# Minibinder edits against a DUF4406 domain-containing protein

Target sequence: MKSKLLIGVVGYCPPTKFDIHLANKMINEAYDIIEKKFPETPKMVVSGLTNVGVLKIAYEQAILRKWSTKGVACSLANNYPLFPVDEQIIIGDNWGDESEEFLLNLDCMIRIGMGDQSIRECNIIREKGLPTFEYNLPAL

Starting binder sequence: SLTFEEKATIILKKVSKLVEKLLKQGVKNVNKLKRKGIELLVEKFPDLDPEDFSALVDAVRNEVDIVVKRFREQ

Predicted structure:
């Protein structure tokens, strides 16, 4: 029996700027759809650990729903404010070293914005046949 | 109705008391203390708009760091 549904979230981080209200609306729309599809399964948001950009919103909105949180990042994340996640994995010393671990057990993916890494990682999840929720949030 | 500053004053006082209690009970994990503070924020003010909520989450995180530092320096 699956203990938690793992929801990956990727999106803009500094220095990219974006409309916070629109990002919040997109994230909550995706979370609402997921809750409707899987009403009985506990949820965990898995993202890049840092308390910045889209990741900050994703973690905060997960907490409001009483969901669990997990962060997967390389050691460079320690140069940024970190979200106080329930579970943390630090792998490697360069951005991207963590990507395989981040993607490993995800059940779905939410992409907020059009960053190259975000698109690539979301495509990997889609190619596995898993649900993706993709939002082309404009960069400001 | 309460202003943002009044809400902040209320929640930071409650979080400070909660964190001191948990520290005295032996809770050492700072992330757990921060999550407990954020849970208290959600319980006390569940209907904040997104910008106010995000600002108060940051304030709670900072308050926990302050309380932990003060407790450990004694």
């Amino acid at each position: 029996m699956k203990s938690k549904l793992l929801i990956g979230v990727v999106g803009y981080c500094p220095p990219t700027k974006f409309d916070i209200h629109l990002a919040n609306k997109m994230i909550n729309e995706a979370y609402d759809i997921i809750e409707k599809k899987f009403p009985e399964t506990p949820k965990m948001v898995v993202s890049g650990l840092t308390n910045v950009g889209v990741l900050k919103i994703a973690y905060e909105q997960a907490i409001l729903r009483k969901w669990s949180t997990k962060g997967v990042a390389c050691s460079l994340a320690n140069n940024y404010p970190l979200f106080p996640v329930d579970e943390q994995i630090i792998i490697g010393d360069n951005w991207g070293d963590e990507s395989e671990e981040f993607l490993l057990n995800l059940d779905c993916m939410i992409r907020i914005g059009m960053g190259d890494q975000s698109i690539r990682e979301c495509n990997i999840i889609r190619e596995k046949g898993l649900p993706t929720f993709e939002y082309n949030l404009p960069a400001l | 109705s309460l202003t943002f500053e009044e809400k902040a004053t209320i929640i930071l006082k409650k979080v400070s008391k909660l964190v001191e209690k948990l520290l005295k009970q032996g809770v050492k994990n700072v992330n757990k203390l921060k999550r407990k503070g954020i849970e208290l924020l959600v319980e006390k003010f569940p209907d904040l708009d997104p910008e106010d909520f995000s600002a108060l989450v940051d304030a709670v995180r900072n308050e926990v760091d302050i309380v932990v530092k003060r407790f450990r320096e004694q």

All structures, and every judgment of whether an edit strengthened, weakened or preserved binding, were computed rather than measured.

## Around target L64 and the P84 loop

The V42->F mutant was predicted to engage the target far less strongly than the starting binder, which remained the current lead. V42, in the binder's helix 2, had rested against target L64. The mutant could not be placed reliably on the target, so there were no contacts to explain the drop.

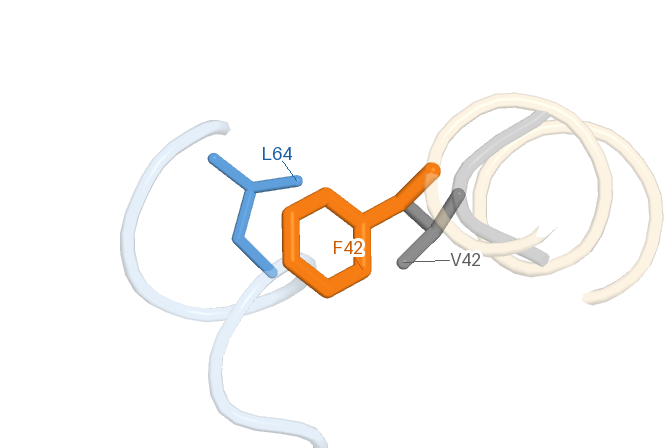
Binder edit V42->F near target L64, with the old side chain in gray, the new one in orange and target residues in blue. Each close-up shows one of several predicted models, with close polar atoms joined by dashes; the description keeps to bonds found in a majority of the models.

For R61->I, the computed call was far better, and this mutant became the current lead. R61, in the binder's helix 3, had only grazed target N51, P81, L82 and P84, whereas isoleucine settled against P84. A compact hydrocarbon probably suited the nonpolar proline ring better than a long, flexible, charged side chain that had no firm partner.

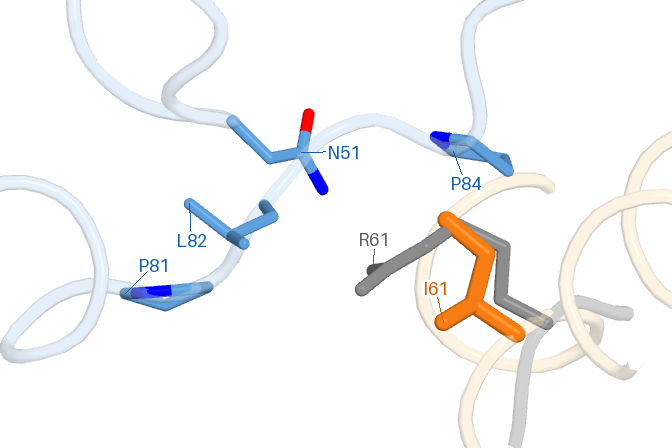
Binder edit R61->I with target N51, P81, L82 and P84.

In the I61->L mutant, the modelled association was about as strong as in the current lead, so isoleucine stayed. Leucine leaned on target P84 just as isoleucine had, suggesting that nonpolar contact mattered more here than where the side chain branched.

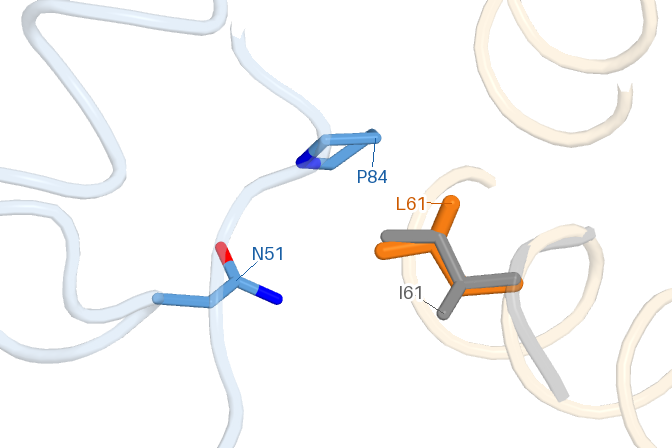
Binder edit I61->L with target N51 and P84.

R35->F underperformed the current lead by a wide margin in the prediction and was dropped. From helix 2, binder R35 had lain along target P84, V85 and D86, hydrogen bonding to the V85 backbone and forming a salt bridge with D86. Phenylalanine touched target I63 instead. Losing all contact between this position and the loop may have been the cost.

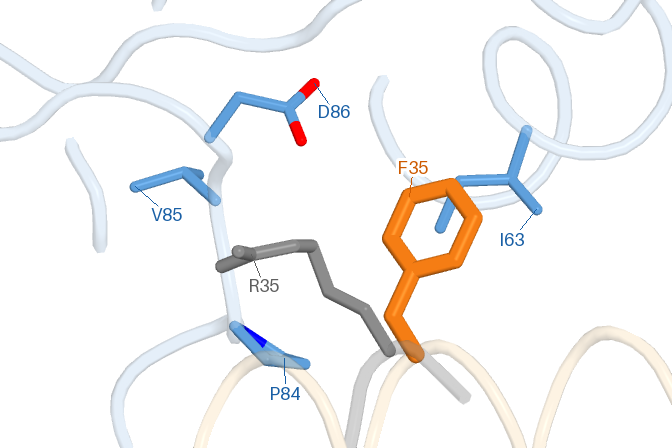
Binder edit R35->F with target I63, P84, V85 and D86.

## Facing target E60 and H21

With F53->R in place, predicted binding rose, and the mutant became the current lead, now carrying I61 and R53. F53, in the binder's helix 3, had lain against target E60 and L64. Arginine gave up L64 but kept the E60 contact, adding a salt bridge to it and a hydrogen bond to target N24. A cationic hydrogen-bond donor plausibly suited these polar neighbors better than an aromatic ring.

Helix 2 contacts shifted too and may have contributed. Binder R35 left target P84 and V85 for I63 and a hydrogen bond to the W67 backbone, while binder N31 took over the bond to the V85 backbone.

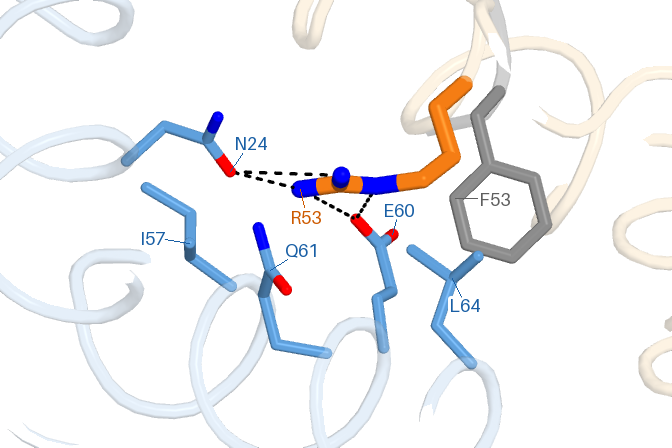
Binder edit F53->R with target N24, I57, E60, Q61 and L64.

The E51->D mutant was expected to engage the target about as strongly as the current lead and was not kept. Binder E51, early in helix 3, had rested on target I20 and H21, which the shorter aspartate only brushed. Those contacts apparently contributed little.

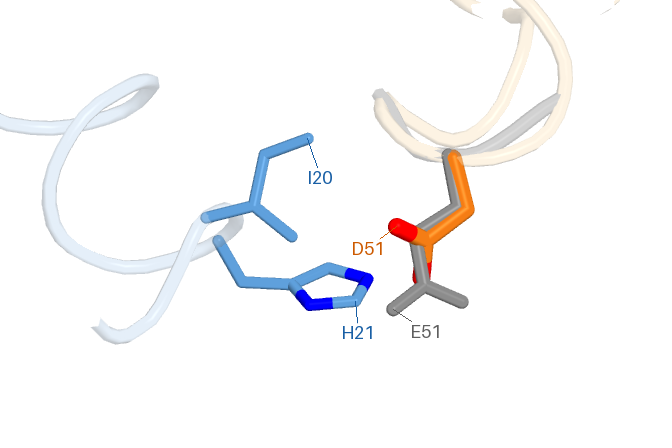
Binder edit E51->D with target I20 and H21.

## Along the target helix from K56 toward K66

The computed call on V42->Y was no real difference, and valine stayed. Tyrosine kept valine's contact with target L64, reached I63 and hydrogen bonded to the E60 backbone. Binder I38 meanwhile lost touch with target P84, which may have offset the additions.

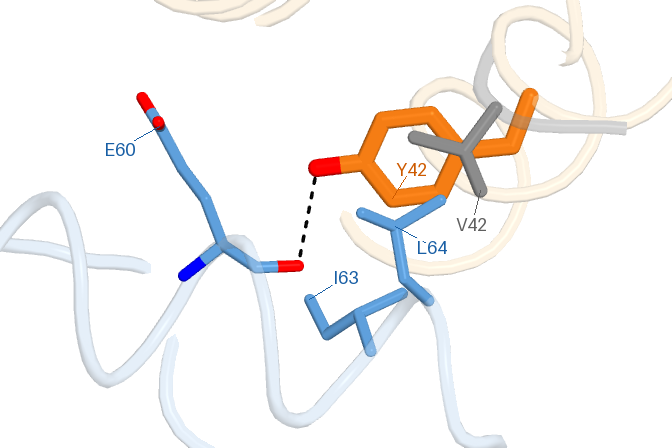
Binder edit V42->Y with target E60, I63 and L64.

In the S54->M mutant, predicted binding was about as strong as in the current lead, which was retained. This helix 3 position kept its backbone hydrogen bond to target K56, an interaction that does not require serine. Methionine added contacts with target I20, K56 and I57, and binder D49 met target H21, but the extra coverage brought no clear benefit.

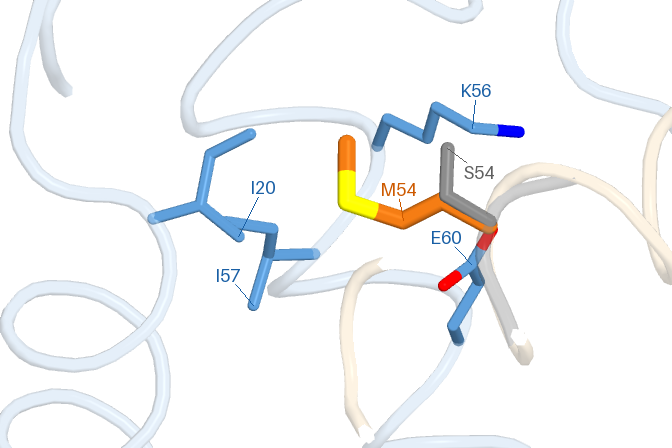
Binder edit S54->M with target I20, K56, I57 and E60.

E43->D matched the current lead in the prediction and was set aside. Glutamate, in the binder's helix 2, had hardly reached target K66, whereas aspartate formed a salt bridge with it. Charge pairs at the edge of an interface often earn little because water competes for both partners, which may have applied here.

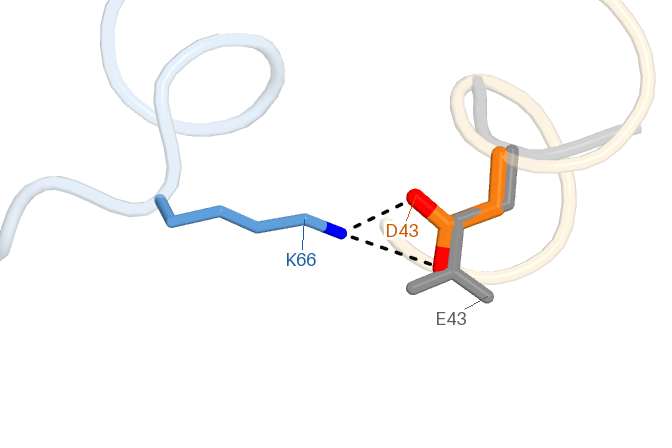
Binder edit E43->D with target K66.

With V42->I in place, modelled binding stayed level, and the current lead stood. The slightly larger side chain touched target I63 as well as L64. However, binder R35 lost its contact with target I63, and binder I38 its contact with P84, so the edit seemed mainly to redistribute nonpolar contact.

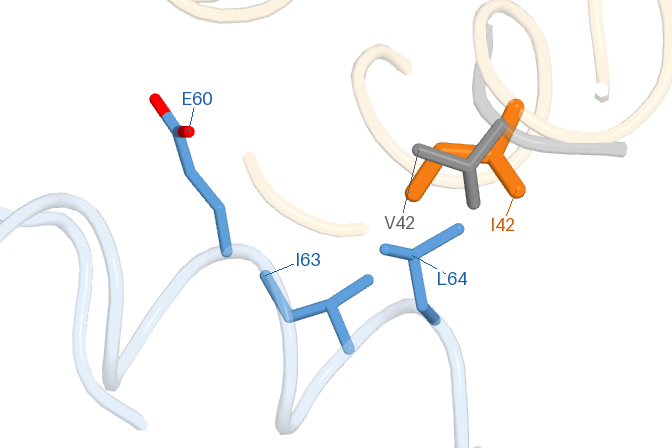
Binder edit V42->I with target E60, I63 and L64.

## Opposite target E60 and D86

The R53->E mutant was predicted to engage the target less strongly than the current lead, so arginine stayed. The hydrogen bond to target N24 and the salt bridge to E60 both disappeared. Glutamate found a hydrogen bond to target Q61 but put its negative charge beside that of E60. Repulsion, added to the lost interactions, was a likely cause.

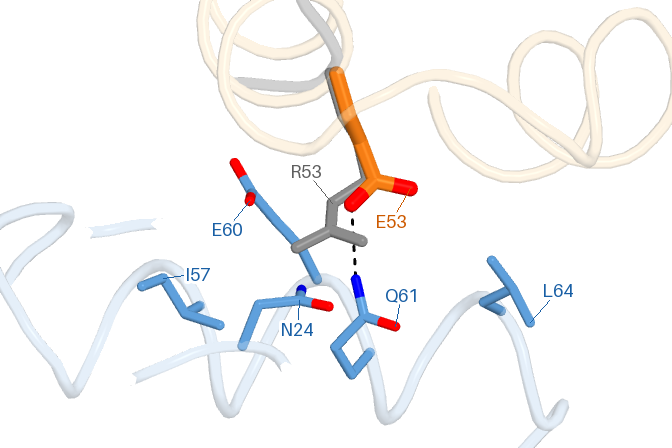
Binder edit R53->E with target N24, I57, E60, Q61 and L64.

For R35->I, the computed call was little difference, and the edit was not adopted. Arginine's contact with target I63, its hydrogen bond to the W67 backbone and its salt bridge to D86 were lost, as was binder N31's bond to the V85 backbone. In exchange, isoleucine lay along target P84, V85 and D86, and binder I38 reached target F83.

Unlike phenylalanine, which was tested on an earlier lead, isoleucine stayed against this loop. Close nonpolar contact could apparently stand in for the polar links.

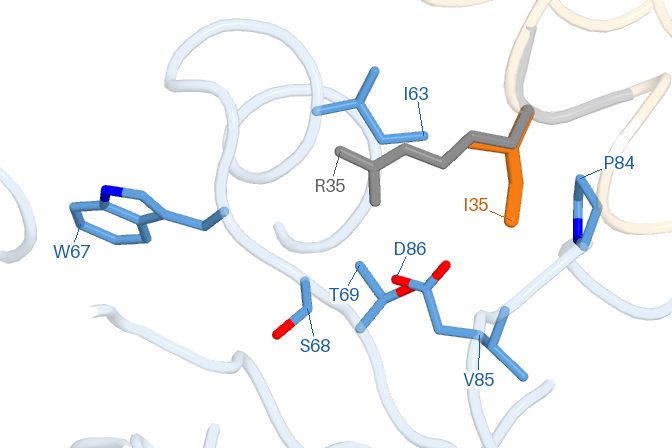
Binder edit R35->I with target I63, W67, S68, T69, P84, V85 and D86.

## Near target I63 and K56

In the V42->L mutant, the modelled association was about as strong as in the current lead, and valine was kept. Leucine added target I63 to the existing L64 contact without costing contacts elsewhere. Even so, it gave no advantage, suggesting that valine already supplied what was useful here.

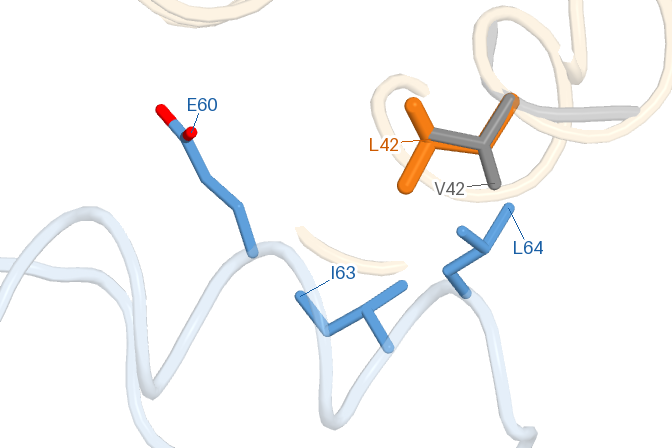
Binder edit V42->L with target E60, I63 and L64.

S54->N was computed to match the current lead and was not carried forward. Asparagine preserved the backbone hydrogen bond to target K56 and also leaned against that lysine, while binder D49 again met target H21. Position 54 thus seemed to accept both polar and nonpolar side chains.

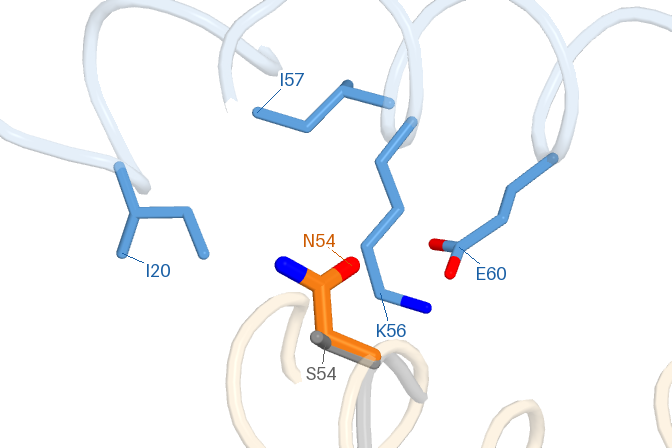
Binder edit S54->N with target I20, K56, I57 and E60.

With V42->F in place, this time alongside I61 and R53, predicted binding stayed level with the current lead, which was retained. Where valine had touched only target L64, the ring spanned E60, I63 and L64, while binder I38 lost target P84. The same edit had fared far worse in the starting binder, so size alone could not explain that result. The improved interface may have been better able to absorb the change.

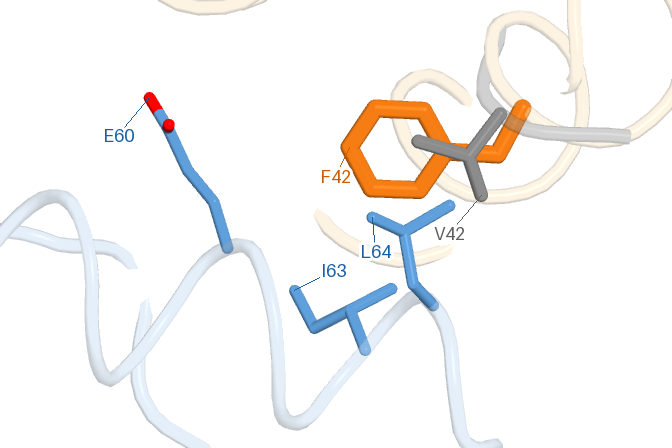
Binder edit V42->F with target E60, I63 and L64.

## Around target H21, E60 and V85

The P50->D mutant was expected to engage the target about as strongly as the current lead, so proline stayed. Near the start of the binder's helix 3, proline had touched target I20, H21 and N24. Aspartate kept the latter two and hydrogen bonded to H21.

Elsewhere, binder R53 lost its contact and salt bridge with target E60, binder D58 came close to the like-charged E60, and binder I38 left target P84. The new hydrogen bond may have compensated, but the result also suggested that the salt bridge was not the whole of R53's value.

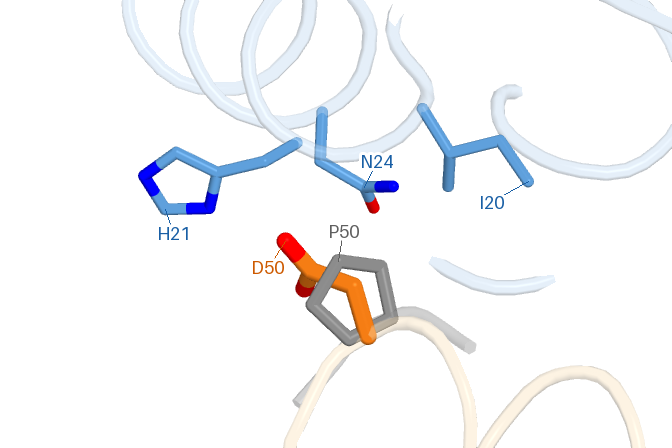
Binder edit P50->D with target I20, H21 and N24.

The computed call on V57->T was no appreciable change, and valine remained in helix 3. Threonine, similar in shape, kept the contact with target E60 and added a hydrogen bond to it. Binder I38 also gained target F83, and binder R53 gained target Q61. The new bond perhaps only repaid the cost of taking its polar groups out of water.

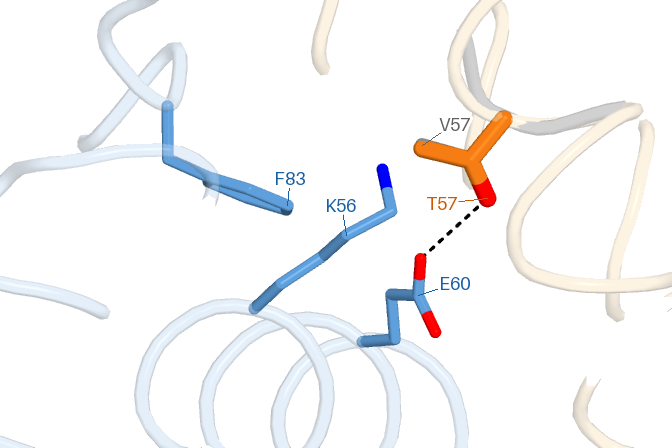
Binder edit V57->T with target K56, E60 and F83.

In the N31->D mutant, predicted binding was about as strong as in the current lead, and the edit was not kept. Aspartate, in the binder's helix 2, still touched target P84 but lacked asparagine's amide donor, and the hydrogen bond to the V85 backbone disappeared. Binder R35 traded its bond to the target W67 backbone for contacts with P84 and D86, and binder I38 reached target F83. These adjustments may have covered the loss.

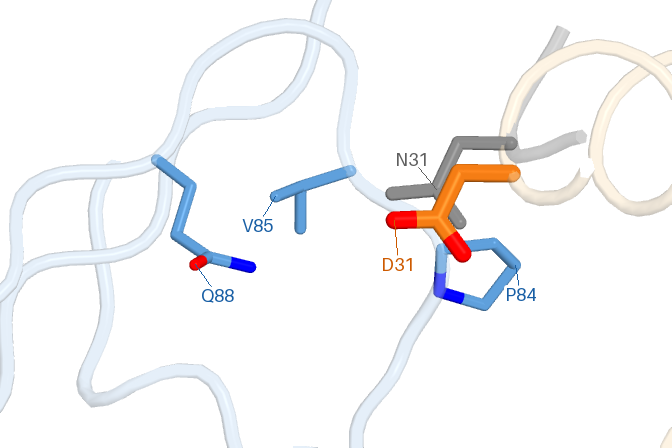
Binder edit N31->D with target P84, V85 and Q88.

E51->V matched the current lead in the prediction, and glutamate was left in place. Valine kept the contact with target I20 but not H21, which binder D49 picked up. Together with the aspartate mutant, this suggested that neither the length nor the charge of binder residue 51 was critical.

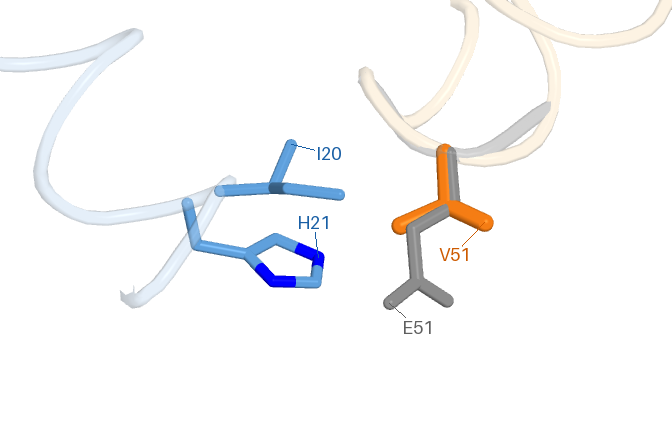
Binder edit E51->V with target I20 and H21.

## The final design and what the target favors

The best design overall carried F53->R/R61->I. Its complex was modelled with confidence, and it was predicted to bind far better than the starting binder.

Final binder sequence: SLTFEEKATIILKKVSKLVEKLLKQGVKNVNKLKRKGIELLVEKFPDLDPEDRSALVDAVINEVDIVVKRFREQ

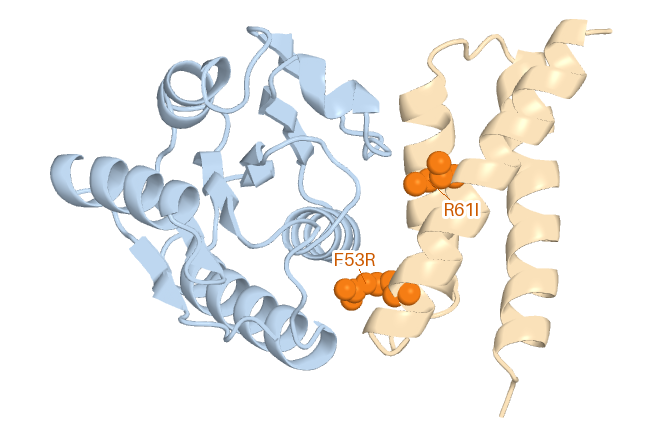
The whole final complex, with the target in pale blue, the binder in pale orange and the side chains that differ from the start as orange spheres.

The predictions favored an aliphatic side chain, isoleucine or leucine, at binder position 61 against target P84, and arginine at position 53 near target N24 and E60. At position 35 they favored a residue that held on to the target's P84 to D86 loop, either through arginine's salt bridge or through isoleucine's close fit.

Binder K34 and I38 also touched target P84, I38 met target I63, and binder D58 paired with target K56 and hydrogen bonded to N51. These three positions were never edited, so their importance remained untested. Valine sufficed at position 42 against target L64, with larger side chains tolerated once I61 and R53 were present. Binder positions 31, 43, 50, 51, 54 and 57 accepted the edits tried, and extra contacts there brought no predicted gain.

The predictions disfavored arginine at binder position 61, phenylalanine at 35 and, in the starting binder, phenylalanine at 42. At position 53, phenylalanine and glutamate both trailed arginine, so they argued for meeting target E60 there with a positive side chain and avoiding a negative one.